Student: The target is an iron-molybdenum cofactor biosynthesis protein from a candidate division WOR-3 bacterium.

Target sequence: MIKKIATASEDGKVLSSHFGRAKGFVIIEVENSEIKSISFVPNSEPCGNHECDEYHGEHHSRGSKHERILKNLEGVDIVIAGGMGGAIYEELKRAGKQVFITDQRDIMEAIKLLLEGKLDNLEELLH

Starting nanobody, numbered sequentially: QVQLQESGGGVVGPGGSLRLACAFSGRTFDIKLSAWFRQTPGEERDFVAAIFERFGMTSYGDFVEGRFTITRDNAKNTVNLQMNFLKPEDTADYYCAASLRNNRIDEMDYWGQGTQVTVSS

Folding the sequences together gives this model.
């Protein structure tokens, strides 16, 4: 069974306590407990140049920042973070994703615990 | 246009150690994934170890069981495989591989010619 796991990180090694504001998401594909792929999806605005001005920053189309995150995490089964807001947490779960909020700092250690069925979800770390 | 040259293979007794090196040349700035595989005659290649270059994260085949370590040496532009506690079952041709296009172990772009590792008494 292939599973896609997303982790929010600034440096690719440490889980971010600010899921929605992290620089991006490390996407890890696992098959039969083996890591098969690791990639990075930036959490930047879709404005691709410095022509974005205050008009764009005010965003009449300010859809949910959460909608952008959900698009970037399309196909992801599991989300691991050091913290996140309650609203995005509920939206991820509504989208059918399994979510783990953890006090683990190291991404690879968190993945190991997840694959062993030992990663706890610590809802008290929600913001 | 990346060329890969393996070295460090040889014969060693059970429980011994070997260090394989894969030297990269050509346009190496865009390498996204470096890996080691192994193959015995008549078998499919088995995944041994990989480094995903963006964050230096690693993955190992199940049979490695903590005995092997993959590392990157930027000064020498090599990817090395330290193999410890070798078993007769580790006897194989070892190949390094690299990908410039993606971060998937099953989609490698470039392969070396291989180096033989033989574990015997």
């Amino acid at each position: 069974m292939i599973k896609k796991i997303a982790t929010a990180s600034e440096d690719g090694k440490v889980l971010s306590s600010h899921f929605g504001r992290a620089k991006g998401f490390v996407i890890i594909e696992v098959e039969n407990s083996e890591i098969k792929s690791i990639s990075f999806v930036p959490n930047s605005e879709p404005c691709g140049n410095h022509e974005c001005d205050e008009y764009h920053g005010e965003h009449h189309s300010r859809g949910s920042k959460h909608e952008r995150i959900l698009k970037n995490l399309e196909g992801v089964d599991i989300v691991i973070a050091g913290g996140m807001g309650g609203a995005i947490y509920e939206e991820l779960k509504r989208a059918g994703k399994q979510v783990f909020i953890t006090d683990q700092r190291d991404i690879m250690e968190a993945i190991k615990l997840l694959l062993e069925g030992k990663l706890d979800n610590l809802e008290e770390l929600l913001h | 246009q990346v060329q890969l040259q393996e070295s460090g293979g040889g014969v060693v007794g059970p429980g011994g150690s070997l260090r394989l090196a894969c030297a990269f040349s050509g346009r190496t700035f865009d390498i996204k994934l470096s890996a080691w595989f192994r193959q015995t005659p008549g078998e499919e290649r088995d995944f041994v170890a990989a480094i995903f270059e963006r964050f230096g994260m690693t993955s190992y085949g199940d049979f490695v069981e903590g005995r092997f370590t993959i590392t990157r040496d930027n000064a020498k532009n090599t990817v090395n495989l330290q193999m410890n506690f070798l078993k007769p079952e580790d006897t194989a041709d070892y190949y390094c591989a690299a990908s410039l296009r993606n971060n998937r172990i099953d989609e490698m772009d470039y392969w070396g010619q291989g180096t033989q590792v033989t574990v015997s008494s």

Every structure and binding effect discussed here is computed rather than measured.

The first step is F52V in the binder's CDR2, where F52 rests against target S37 and I38. What happens?

Tutor: Predicted affinity falls, so the starting design remains the reference, our best so far. The variant has no reliable pose. Valine is probably too short to cover the stretch of target strand that the ring reaches.

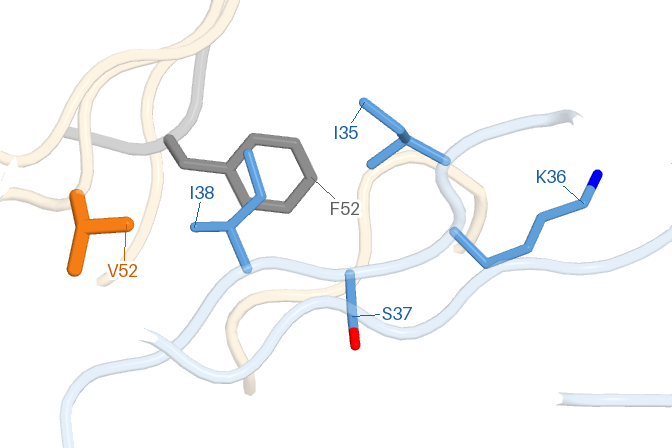
F52V near target I35, K36, S37 and I38, with the old side chain gray, the new one orange and target residues blue. Only one of the repeated predictions is pictured each time, with dashes for its possible hydrogen bonds; some don't hold up in repeat predictions, and the text doesn't count them.

Student: What about F55L? This CDR2 ring contacts target D11, G12, V26 and F40.

Tutor: The ranking is essentially unchanged, and the reference stays. L55 keeps only the contact with target F40, which suggests that a sizeable hydrophobic side chain is enough in this background.

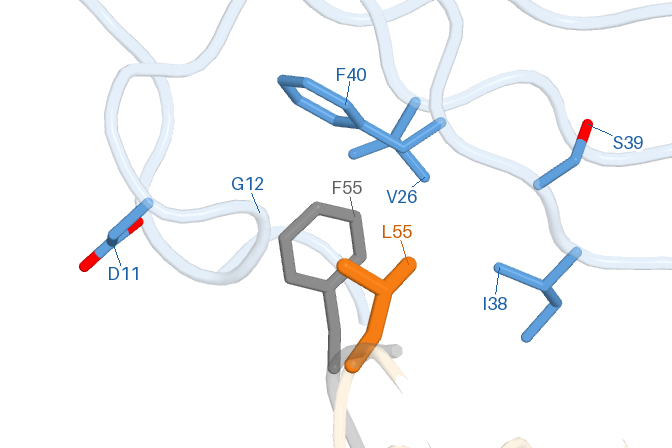
F55L with target D11, G12, V26, I38, S39 and F40.

Student: And F52L, replacing the ring against target S37 and I38?

Tutor: It ranks worse, with no dependable placement on the target. Leucine is longer than valine, so hydrophobicity and extra reach seem not to substitute for a flat ring.

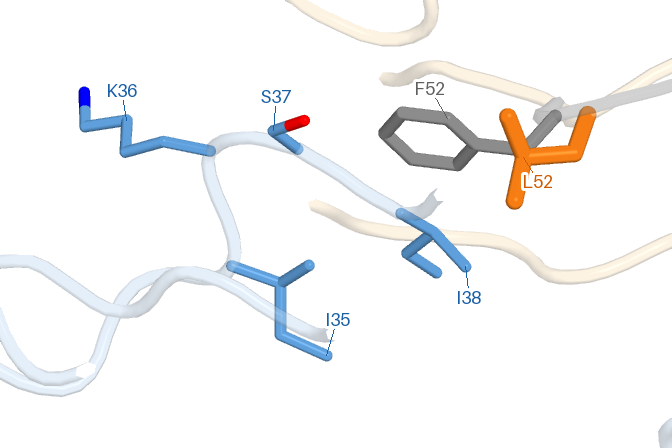
F52L overlaid on the reference pose, beside target I35, K36, S37 and I38.

Student: Next is M57L/R104D/M108L. Binder M57 touches target V26, I38, I107 and M108, while R104 in CDR3 forms a salt bridge with target E29. The binder's own M108 has no steady contact.

Tutor: Together they lower predicted affinity and leave the pose uncertain. Branched leucine might fit poorly where flexible M57 lies, or the charge reversal might be responsible. This step cannot separate the mutations.

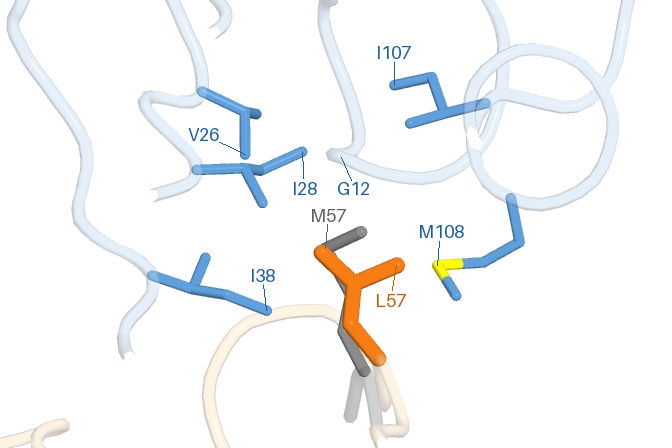
M57L among target G12, V26, I28, I38, I107 and M108.

Student: How does F52I fare in the ring's place on target S37 and I38?

Tutor: Worse than the reference, and no clear pose emerges. Like valine and leucine, isoleucine lacks the broad face that probably lies along this strand.

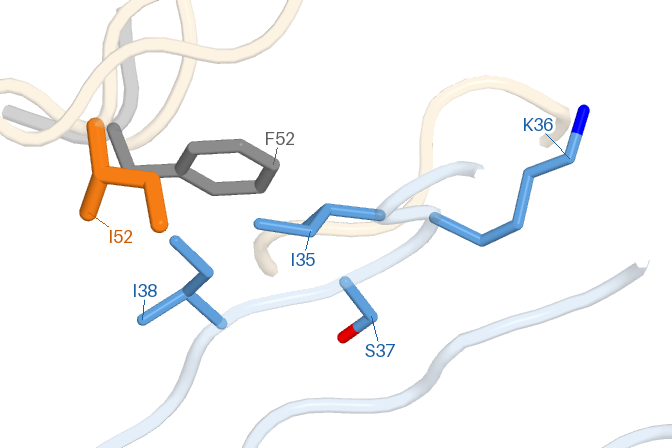
F52I overlaid on the reference pose, near target I35, K36, S37 and I38.

Student: F52D puts a charge at that same contact with target S37 and I38. What does that do?

Tutor: Predicted affinity drops, and the binder cannot be placed with confidence. Besides losing the ring, it would probably pay for burying a carboxylate beside hydrophobic target I38.

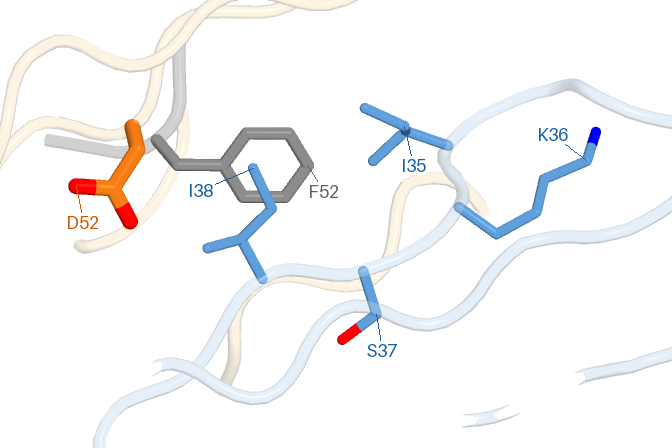
F52D overlaid on the reference pose, with target I35, K36, S37 and I38.

Student: What about R104D alone, changing the salt-bridge partner of target E29?

Tutor: That ranks worse, without a trustworthy pose. Aspartate likely turns attraction to E29 into repulsion. This mutation could therefore account for the earlier combined result, leaving M57L and M108L unjudged.

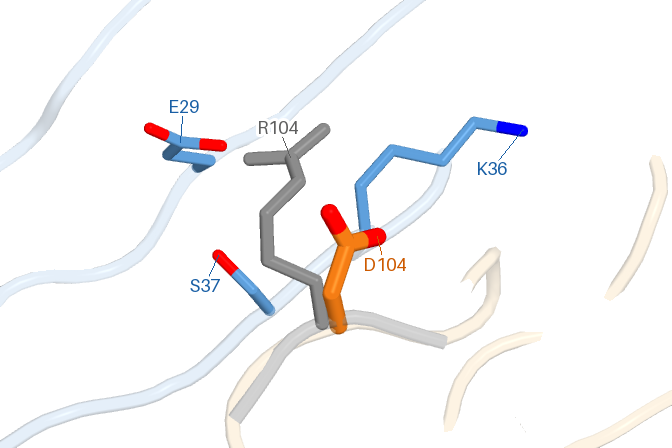
R104D near target E29, K36 and S37.

Student: Now F52L/N103R/R104K. F52 lies on target S37 and I38, N103 has a backbone hydrogen bond to S37 and touches I38, and R104 pairs with E29.

Tutor: Predicted affinity goes down, and the pose is unresolved. Lysine keeps the positive charge, but F52L is already unfavorable alone, so we learn little about either CDR3 mutation.

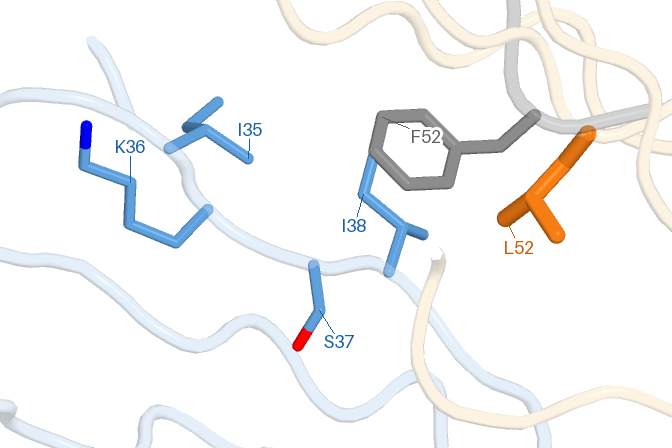
F52L with target I35, K36, S37 and I38.

Student: The next step is F52W, again at the contact with target S37 and I38.

Tutor: Predicted affinity rises sharply, and this becomes the reference. W52 spans target I35, K36, S37 and I38, so its larger aromatic face plausibly covers the strand more fully. Neighbors adjust too. Binder F47 now touches target E34, and F55 gains target I38 and S39 while leaving D11. Binder N103 loses its backbone hydrogen bond to S37.

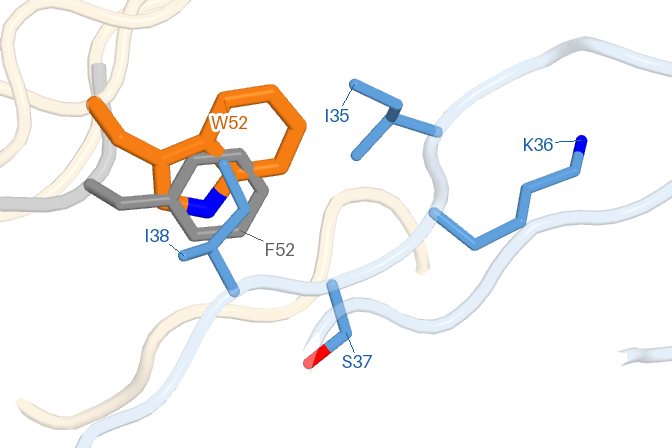
F52W alongside target I35, K36, S37 and I38.

Student: What does F55S do? F55 now sits against target G12, V26, I38, S39 and F40.

Tutor: The design ranks far worse and has no convincing pose. Small, polar serine probably leaves this largely hydrophobic patch uncovered. Leucine's earlier neutral result fits a need for nonpolar bulk, though it comes from a different background.

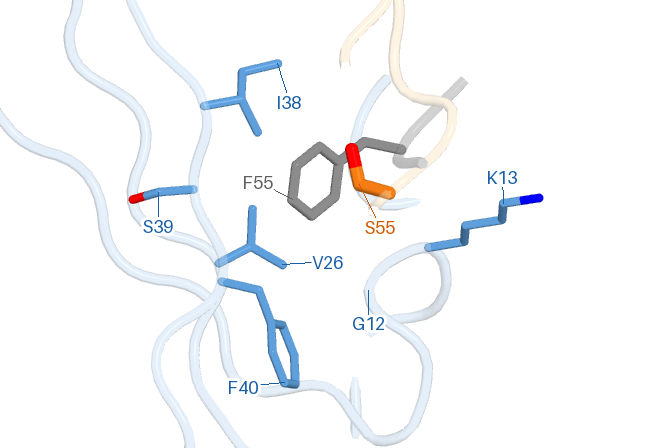
F55S near target G12, K13, V26, I38, S39 and F40.

Student: And K32N in the binder's CDR1? That lysine has no consistent contact with the target.

Tutor: It ranks better, so N32 joins W52 in the new reference. The asparagine makes no steady contact either, and the contacts do not explain the gain. An effect on loop shape or overall charge is only a guess.

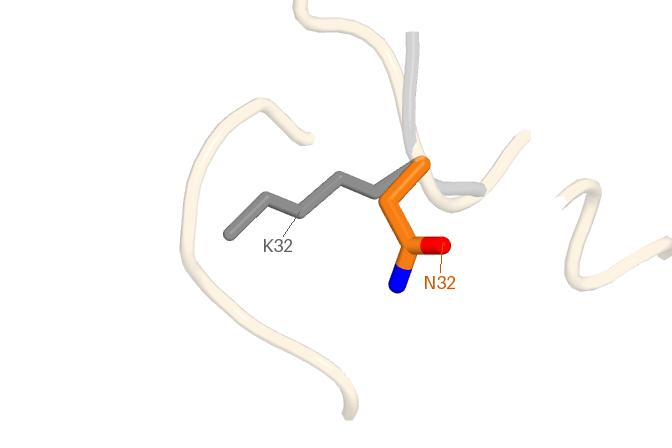
K32N, with no target residue close enough to be drawn.

Student: Then comes W52I/R54N/F55K. W52 covers target I35 through I38, R54 leans on F40, and F55 contacts G12, V26, I38, S39 and F40.

Tutor: Predicted affinity falls steeply, with no credible pose. Both aromatic side chains are gone and a charge faces the hydrophobic patch. That is a plausible cause, although each mutation's share is unknown.

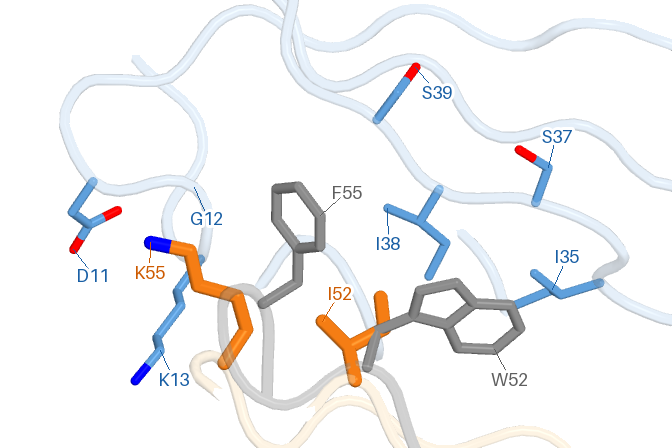
F55K/W52I overlaid on the reference pose, with target D11, G12, K13, I35, S37, I38 and S39.

Student: What about W52F/T58F/N102E? W52 lies along target I35 through I38, T58 only grazes target I35 and M108, and N102 has no steady contact.

Tutor: Predicted affinity rises, making this the reference, with N32 retained. F52 touches target I35, S37 and I38. F58 still just brushes I35 and M108, and E102 finds no stable partner. Elsewhere, binder D62 gains packing and a backbone hydrogen bond with target E34, and R104 gains a hydrogen bond to S37. Binder R54 loses target F40, and N103 stops packing against I38.

Student: So is phenylalanine preferable to tryptophan?

Tutor: We cannot say, since the only direct comparison favors tryptophan. The other mutations may offset the smaller ring, perhaps by adjusting the loops, but none is isolated.

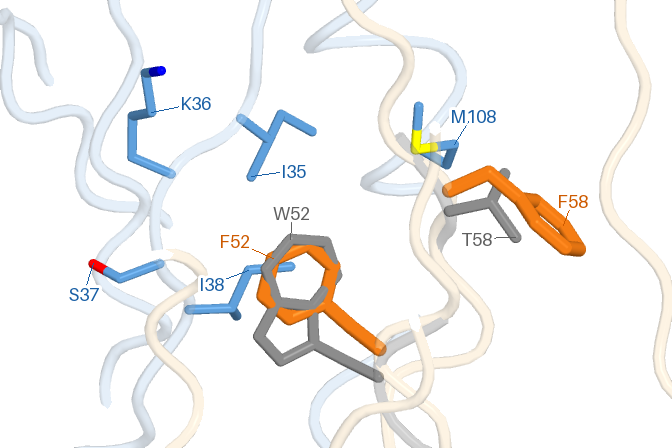
W52F/T58F with target I35, K36, S37, I38 and M108.

Student: How about F52V/N103T/R104S? F52 contacts target I35, S37 and I38, and N103 bonds backbone to backbone with I38. R104 pairs with E29 and both packs against and hydrogen-bonds to S37.

Tutor: This ranks much worse, and its placement is unreliable. Losing the ring and the salt bridge together is a likely reason. Threonine could in principle keep the backbone bond, but its own effect is unknown.

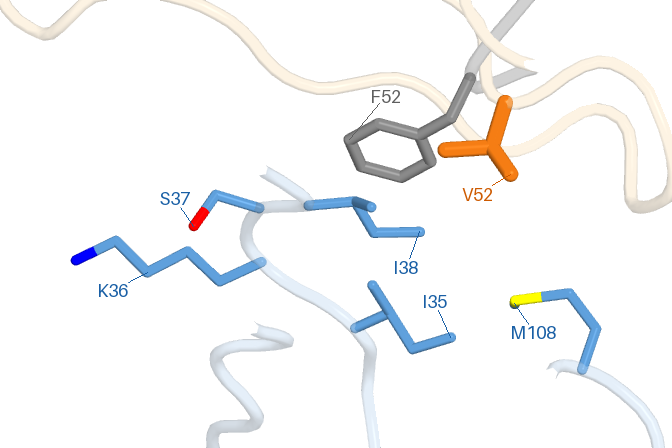
F52V near target I35, K36, S37, I38 and M108.

Student: And S59L? This CDR2 serine sits against target I35 and hydrogen-bonds to its backbone.

Tutor: There is a large fall in predicted affinity, with no well-defined pose, so the reference stands. Leucine has no hydroxyl to make that bond, and its bulk may crowd the strand.

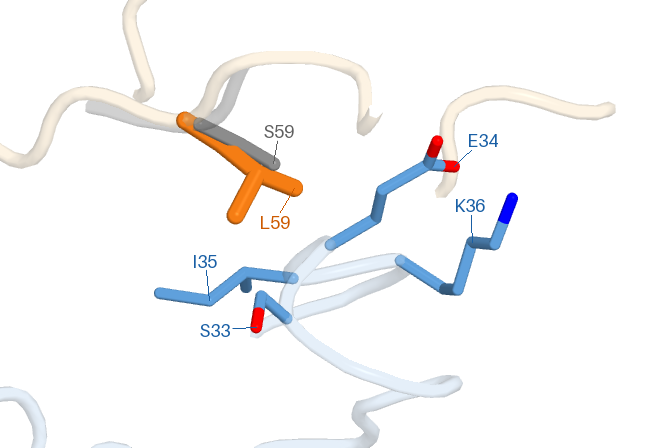
S59L overlaid on the reference pose, beside target S33, E34, I35 and K36.

Student: Which design is best overall?

Tutor: The one carrying K32N/T58F/N102E, with position 52 back to phenylalanine. It ranks far better than the start, and its predicted interface is moderately confident.

Final sequence: QVQLQESGGGVVGPGGSLRLACAFSGRTFDINLSAWFRQTPGEERDFVAAIFERFGMFSYGDFVEGRFTITRDNAKNTVNLQMNFLKPEDTADYYCAASLRENRIDEMDYWGQGTQVTVSS

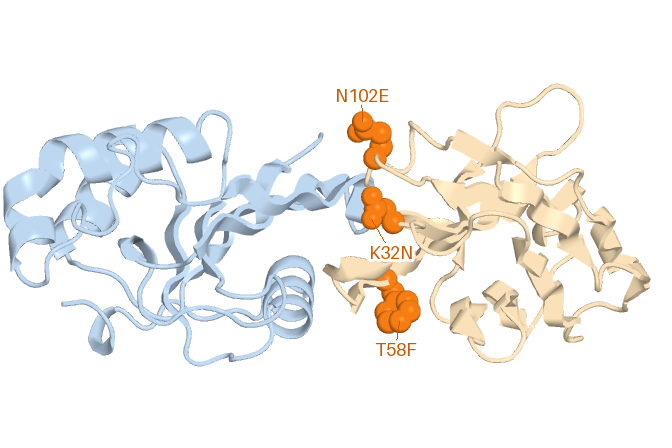
The final complex, with the target pale blue, the binder pale orange and side chains differing from the start as orange spheres.

Student: What does this target want from a binder?

Tutor: The predictions favor a binder that lies along the target's strand from E34 to F40 and covers the hydrophobic side chains beside it. They favor an aromatic ring at binder position 52, over target I35, S37 and I38, and nonpolar bulk at 55, against V26, I38 and F40. Binder M57 contacts target I28, I38, I107 and M108, though it is never varied alone.

Polar contacts appear to align the binder. Small S59 hydrogen-bonds to the backbone of target I35, and R104 offers a positive charge to E29. Binder D62, N103 and I105 make backbone hydrogen bonds with target E34, I38 and K36, respectively. The predictions also favor asparagine over lysine at binder position 32, for unclear reasons.

On the binder, they argue against aliphatic or acidic residues at 52, a small polar residue at 55, a bulky hydrophobic one at 59, and a negative charge at 104.